# A minibinder against GTPase IMAP family member 8

The starting design was a helical minibinder of 79 residues, whose second and third helices lay against GTPase IMAP family member 8 from Neopterygii. All structures and binding changes described here were computed, not measured.

Target sequence: RHICLSAAHVTLVLLGRTGSGKSCCGNTILGKNVFQSLLSTKPVTTKCEKQTESIQGRQVTVIDTPDFFGDSLPDPKPHIDTCRSLVAEGPCVYLLVLQLGRFTEGEKKLVEQTERMFGRDVTRRMIILFSYGDDLEGITIQDFLKNAQTELKALVEKCGKRCHVFNNRDTSNRRQVTVLLKNVDFMLDRVKGAMKKKNKESDCIVL

Starting design: MSERLERFLKEIKEAAKEIGDKEEAQLTEQAVNGISFAEDEEEVSDEELESYLKSLIEVVDSKELENKFKEILKEVLNQ

This is the structural model for those sequences.
């Protein structure tokens, strides 16, 4: 029996540029307005902030981070180190937040910058989270991606084609969070399965 | 992805489009895509299919759609 066990505790790290809707996605996940998400051209999040809530019978920790990718943070290394220290327990997943319709030169390098910050394996634990999905106006995210810029397609491909859409304006829709958390579980279960295959080639399987 | 899983997920998406409302169809598609991109194996067990069914049922409201998903799994398991 292959059992996709929901971990008792999961940590979701929000990454993204200023204006991506990153903090709003965190509030949507938690079902509370705990991260500052003001409309502003200036960064609102200036340090890593951690919030934990019981969501559908499990402990979900969301870490909101400053914009590591732009120029607003003169020295990002201490904040990156803080983020790493905050992911001390349980499985960790990175949510790279992109606003639909905003894919500029600043977004093209996000995955490479994330790999430099968190290691080359970060993309195995990464989901692209599209904010404000109401702007799709009835087309699917898969259809949107078929017609997207080559660089956006490549970015999604680097993350194993894992993406998810939040309709952030639909605050009553808790099922969109349920789907995200299940997709997190599917991704984490695949990571565990890959480790089993490598061990079978040399040794016994350990879970 | 196995042919059994591909057939199962295709029929799930089609049922959600035919029976579900717009929200259920969108949520079902996202759940199906999450399974599709997580699953690399050439074969899928009956137990894995049952686990995927359980997950898919949790994202829909409609009992009619839930029952349709269960019917689809039974057909796939009987092949």
């Amino acid at each position: 029996r292959h059992i996709c066990l929901s971990a008792a505790h999961v940590t979701l790290v929000l990454l993204g540029r200023t204006g991506s809707g990153k903090s709003c996605c965190g509030n949507t996940i938690l079902g509370k307005n705990v991260f500052q998400s003001l409309l502003s051209t200036k960064p609102v999040t200036t340090k890593c902030e951690k919030q934990t809530e019981s969501i559908q019978g499990r402990q979900v920790t969301v870490i909101d981070t400053p914009d590591f990718f732009g120029d607003s943070l003169p020295d990002p290394k201490p904040h990156i180190d803080t983020c790493r220290s905050l992911v001390a327990e349980g499985p960790c997943v990175y949510l790279l937040v992109l606003q639909l319709g905003r894919f500029t030169e600043g977004e093209k390098k996000l995955v490479e910058q994330t790999e430099r910050m968190f290691g080359r394996d970060v993309t195995r634990r990464m989901i692209i989270l599209f904010s404000y999905g109401d702007d799709l106006e009835g087309i699917t995210i898969q259809d949107f991606l078929k017609n997207a810029q080559t660089e956006l397609k490549a970015l999604v491909e680097k993350c194993g084609k894992r993406c998810h859409v939040f309709n952030n304006r639909d605050t009553s829709n808790r099922r969109q969070v349920t789907v995200l958390l299940k997709n997190v579980d599917f991704m984490l279960d695949r990571v565990k399965g890959a480790m089993k295959k490598k061990n079978k080639e040399s040794d016994c399987i350990v879970l | 992805m196995s042919e059994r899983l591909e057939r199962f997920l295709k029929e799930i998406k089609e049922a959600a489009k035919e029976i579900g409302d717009k929200e259920e169809a969108q949520l079902t598609e996202q759940a199906v895509n999450g399974i599709s991109f997580a699953e690399d194996e050439e074969e899928v067990s009956d137990e894995e299919l049952e686990s995927y069914l359980k997950s898919l049922i949790e994202v829909v409201d409609s009992k009619e759609l839930e029952n349709k998903f269960k019917e689809i799994l039974k057909e796939v398991l009987n092949q």

On binder helix 2, Gln30 hydrogen-bonded to target His164, Asn183 and the backbone of Val165, while Leu27 rested against target Arg175, Gln176 and Val179. Binder Ile35, Ala38 and Tyr52 gathered around target Phe186. Binder Asp40, Glu58 and Asp61 formed salt bridges with target Arg190, Lys182 and Arg175, respectively. Each variant was made from, and compared with, the best design so far, called the parent sequence.

Variant 1. Mutating leucine 27 to valine and glycine 34 to asparagine, both on helix 2, brought a large loss in predicted binding. The shorter Val27 kept target Val179 but no longer reached Arg175 or Gln176. Asn34 pressed against target Arg162 and Phe186 where there had been no side chain, and the binder shifted. Lost packing or added bulk could have been responsible.

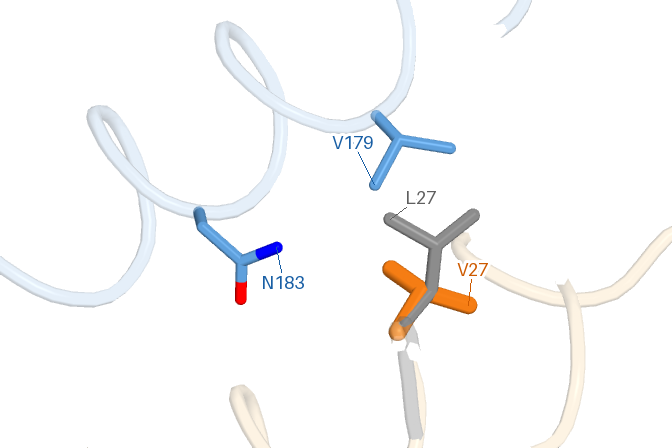
Leucine 27 to valine near target Val179 and Asn183, with the old binder overlaid on the new pose (old side chain gray, new orange, target residues blue). The close-ups each come from a single predicted structure, whose polar contacts are dashed; the text follows the consensus of the predictions, so the two can differ.

Variant 2. Bearing glutamine 26 to glutamate, serine 55 to alanine and valine 59 to isoleucine, the binder was predicted to bind about as strongly as before. Position 26 still only grazed target Asn167. On helix 3, Ala55 stayed against target Lys182, which the larger Ile59 now reached too. The parent sequence was retained.

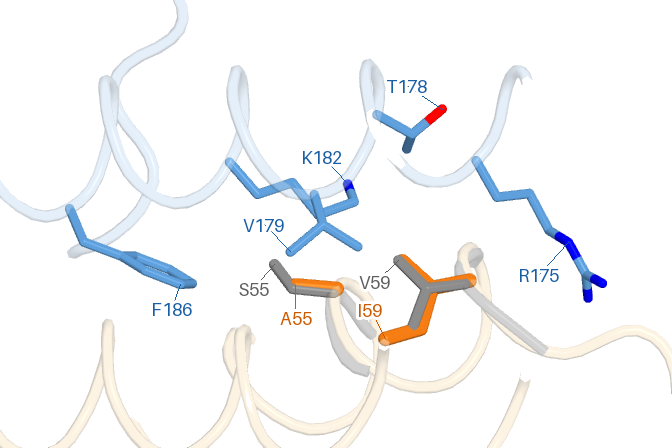
Valine 59 to isoleucine and serine 55 to alanine beside target Arg175, Val179 and Lys182.

Variant 3. Compared with the parent sequence, the binder carrying glutamine 30 to glutamate, glutamate 47 to tryptophan and glutamate 48 to arginine lost predicted affinity. Glu30 preserved the hydrogen bonds but stopped packing against target Val165, and the binder moved. Positions 47 and 48 made no stable target contact before or after, so the new charge at 30 was a plausible but unproven cause.

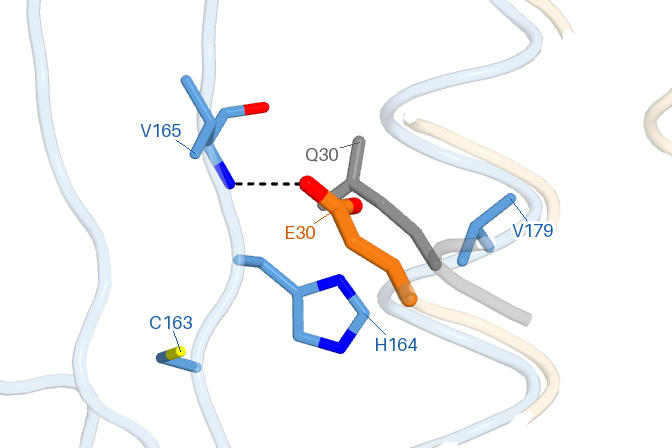
Glutamine 30 to glutamate beside target His164 and Val165.

Variant 4. Mutating glutamate 47 to tyrosine registered as probably neutral for predicted affinity. This helix 3 position, previously free of the target, now touched its Ile3. The added contact apparently mattered little, and the mutation was not kept.

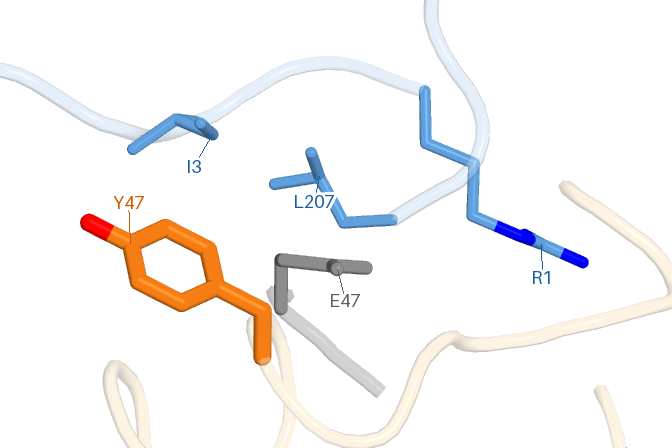
Glutamate 47 to tyrosine near target Arg1, Ile3 and Leu207.

Variant 5. The variant with glycine 34 to histidine and aspartate 40 to threonine was dropped, with far weaker predicted binding. It could not be placed reliably on the target. Histidine may have crowded target Asn183 and Phe186, while threonine removed the loop charge that had paired with target Arg190.

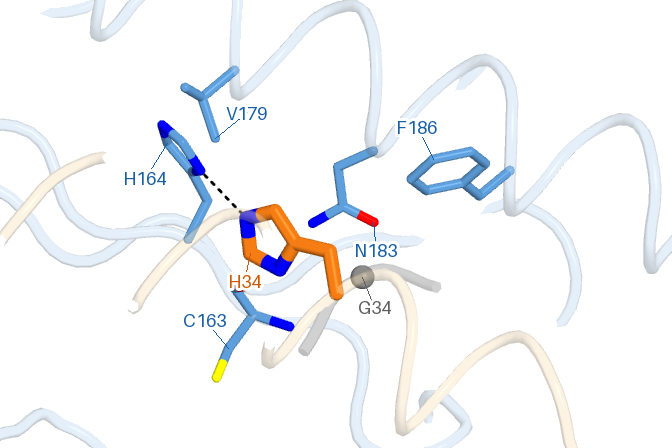
Glycine 34 to histidine near target Asn183 and Phe186.

Variant 6. All told, the variant with glutamine 30 to arginine and glutamate 58 to aspartate was predicted to bind far more weakly. No dependable arrangement of the complex emerged. Arginine may have fitted poorly beside target His164, and the shorter aspartate may have strained the salt bridge to target Lys182.

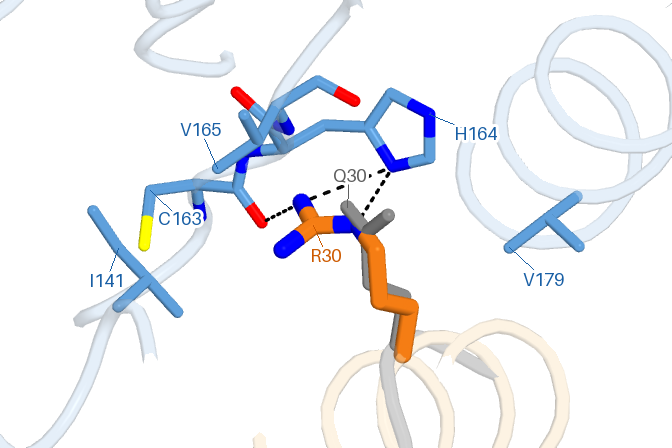
Glutamine 30 to arginine near target Ile141, His164 and Val165.

Variant 7. Mutating serine 55 to aspartate produced a gain in predicted binding. Serine had simply rested against target Lys182, whereas aspartate added a salt bridge, displacing the one from binder Glu58. Binder Gln26 also gained a hydrogen bond to target Asn167, and binder Phe37 repacked against target Ile127 and Arg162. A well-placed negative charge probably drove the gain, and this variant became the parent sequence.

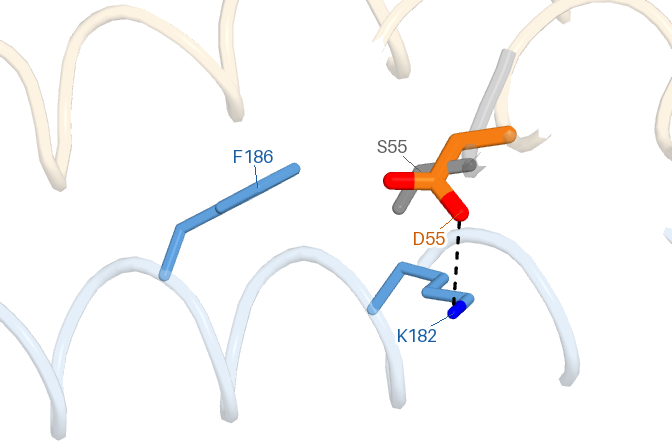
Serine 55 to aspartate beside target Lys182 and Phe186.

Variant 8. Bearing glutamine 30 to lysine, the binder was expected to bind far less strongly. Its position on the target became uncertain. Glutamine's neutral amide can both donate and accept hydrogen bonds, whereas lysine's charged amine only donates, which probably suited target His164 and the Val165 backbone poorly.

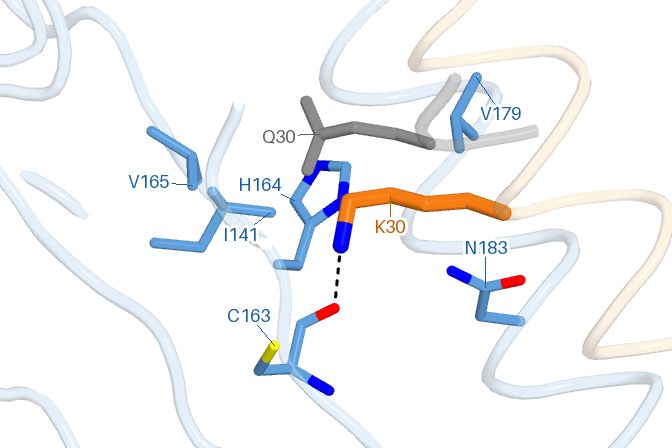
Glutamine 30 to lysine near target His164, Val165 and Asn183.

Variant 9. Relative to the parent sequence, the binder carrying glutamate 23 to aspartate, glutamine 26 to tyrosine and glutamate 39 to isoleucine showed a large loss of predicted affinity. The shorter Asp23 lost a hydrogen bond to target Asn173 and a salt bridge to Arg175, yet stayed near the like-charged Asp170. Tyr26 hydrogen-bonded to the target's Val165 backbone instead of Asn167, and loop residue 39 let go of target Arg190. Any of these changes could have contributed.

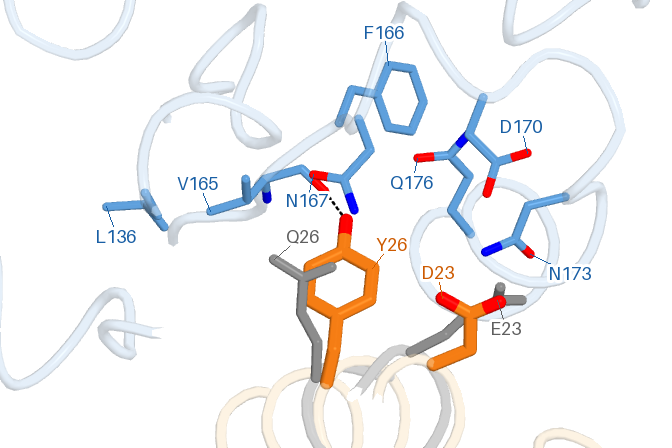
Glutamine 26 to tyrosine and glutamate 23 to aspartate near target Val165, Asn167, Asp170 and Asn173.

Variant 10. Together, alanine 31 to proline, tyrosine 52 to phenylalanine and valine 59 to glutamate were flagged for a large predicted affinity loss. The complex was too uncertain to show new contacts. Proline may have distorted helix 2, and glutamate put a charge where valine had met the target's hydrophobic Val179.

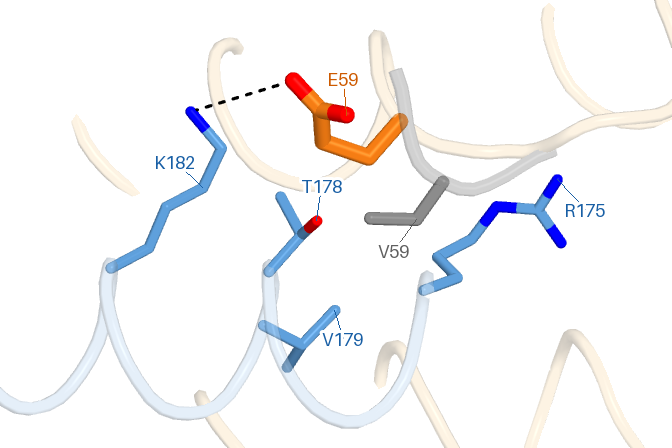
Valine 59 to glutamate near target Arg175, Val179 and Lys182.

Variant 11. The variant with glutamine 26 to asparagine and asparagine 33 to leucine was set aside, with weaker predicted binding. Asn26, one carbon shorter, lost the hydrogen bond to target Asn167, while Leu33 only brushed target Gln142, Lys161 and Cys163. Binder Phe37 also lost packing, which may have added to the cost.

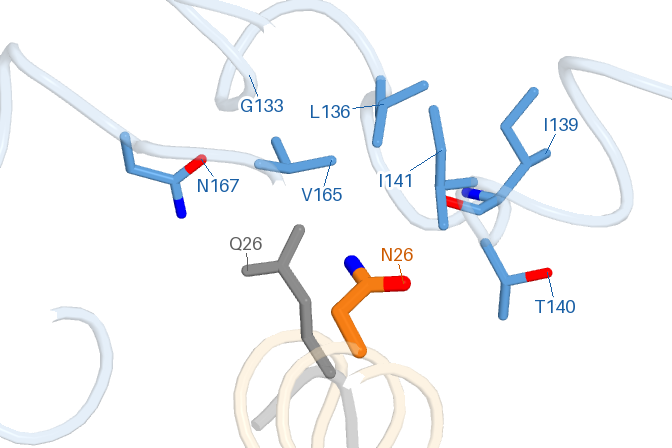
Glutamine 26 to asparagine near target Ile139, Thr140, Ile141 and Asn167.

Variant 12. Overall, the glutamine 30 to valine variant bound far more weakly in the prediction. Val30 packed against target His164 and Val179 and kept its backbone bond to Asn183, but lost the hydrogen bonds to His164 and Val165. Hydrophobic contact apparently could not replace them.

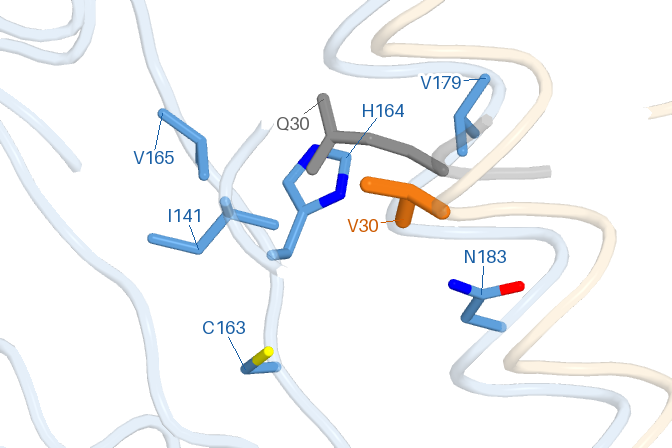
Glutamine 30 to valine beside target His164, Val165 and Val179.

Variant 13. Mutating phenylalanine 37 to aspartate on helix 2 led to a large loss in computed binding. The ring had lain against target Ile127, Arg162, Asn183, Phe186 and Met187. Aspartate gave up most of that packing, and its new salt bridges to target Arg162 and Arg190 seemingly could not compensate.

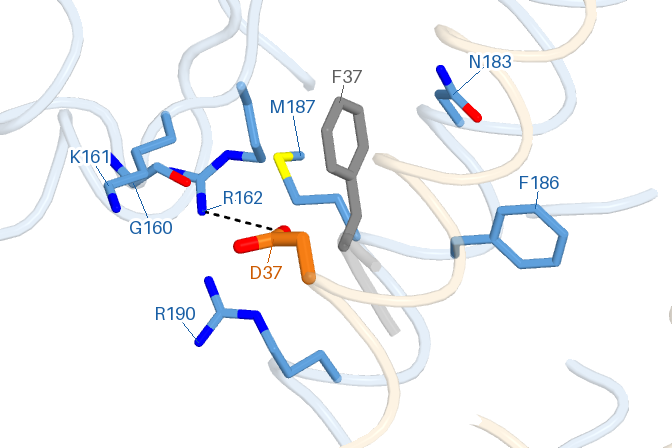
Phenylalanine 37 to aspartate near target Arg162, Phe186 and Arg190.

Variant 14. Bearing glutamine 26 to tyrosine, glycine 34 to histidine and alanine 38 to aspartate, the binder was predicted to bind far less strongly. It sat differently: Tyr26 moved to target His164, His34 met target Arg162 and Phe186, and Asp38 left target Phe186 for a salt bridge with Arg124. These new contacts probably came at the expense of the original fit.

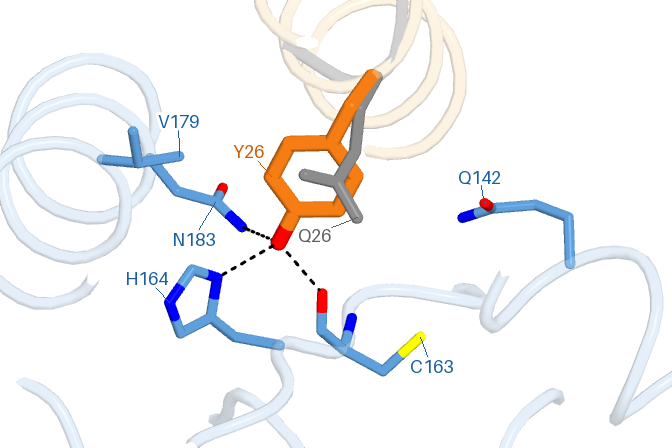
Glutamine 26 to tyrosine near target Cys163, His164 and Val179, with the old binder overlaid on the new pose.

Variant 15. Compared with the parent sequence, the binder carrying glutamate 29 to aspartate and valine 59 to isoleucine gained predicted affinity. Asp29 kept its contact with target Thr140 and added Gln142, while Ile59 met target Arg175 and Val179 as valine had. These small differences did not clearly explain the gain, and neither mutation was tested alone. Both were carried forward.

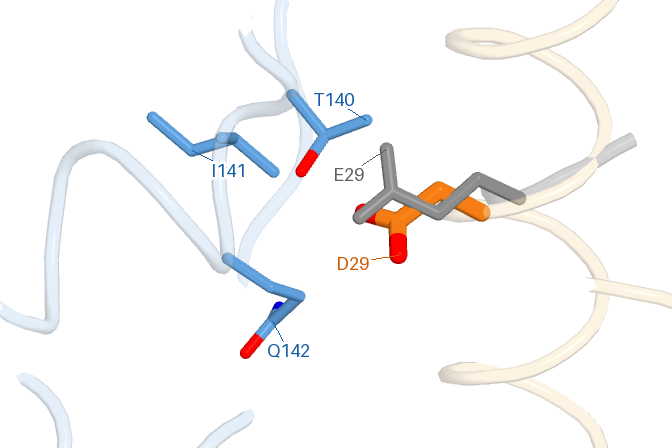
Glutamate 29 to aspartate beside target Thr140, Ile141 and Gln142.

Variant 16. Together, leucine 27 to tyrosine, alanine 31 to leucine and phenylalanine 37 to methionine were flagged for a predicted affinity gain. Tyr27 stayed against target Arg175 and Gln176, adding Val179 and a hydrogen bond to Asn173. Where alanine had scarcely reached the target, Leu31 met its Val179, Lys182 and Phe186. Met37 packed less widely than the ring had, against target Lys161 and Arg162, with a backbone hydrogen bond to Arg190. Fuller packing at 27 and 31 may have helped, but the effects could not be separated. All three entered the parent sequence.

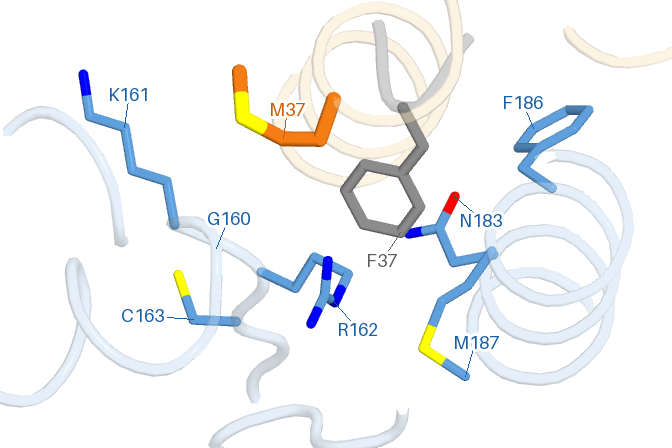
Phenylalanine 37 to methionine near target Lys161, Arg162 and Phe186.

Variant 17. The lysine 17 to arginine variant offered no clear gain or loss in predicted binding. Either positive side chain on helix 1 formed a salt bridge with target Asp143, so the two seemed interchangeable. Lysine stayed.

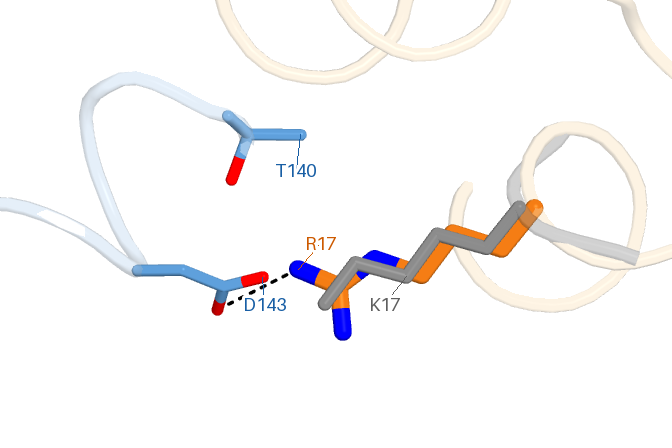
Lysine 17 to arginine near target Thr140 and Asp143.

The best design was variant 16, predicted to bind far better than the start, with a confidently modelled interface. It combined leucine 27 to tyrosine, glutamate 29 to aspartate, alanine 31 to leucine, phenylalanine 37 to methionine, serine 55 to aspartate and valine 59 to isoleucine.

Final design: MSERLERFLKEIKEAAKEIGDKEEAQYTDQLVNGISMAEDEEEVSDEELESYLKDLIEIVDSKELENKFKEILKEVLNQ

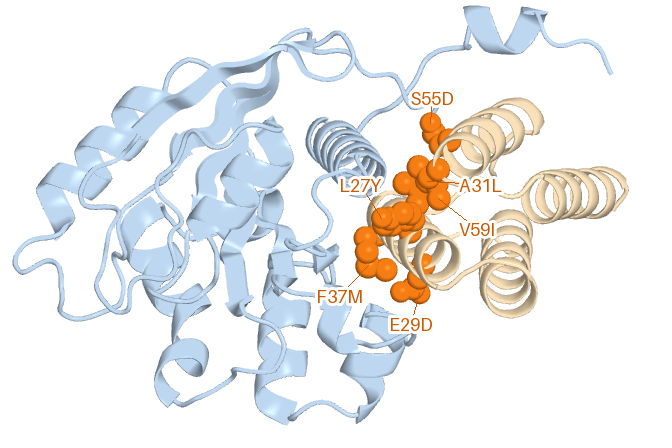
The final complex, with the target pale blue, the binder pale orange and side chains that differ from the start as orange spheres.

The predictions favored a binder with glutamine at 30, its neutral amide bonded to target His164 and the Val165 backbone. Around it they favored hydrophobic cover for target Val179 and Phe186, supplied by binder Tyr27, Leu31, Ile35, Ala38, Tyr52 and Ile59, along with a large nonpolar residue at 37. Acidic groups suited the target's positive charges, most clearly binder Asp55 opposite Lys182, with binder Glu23 and Asp61 facing Arg175 and binder Asp40 facing Arg190.

The predictions disfavored every replacement tried for binder Gln30, as well as trading packing for salt bridges at 37. Less certainly, because these mutations came in combinations, they argued against enlarging binder Gly34, shortening Glu23 or Gln26, and placing tyrosine at 26, proline at 31 or a negative charge at 38 or 59.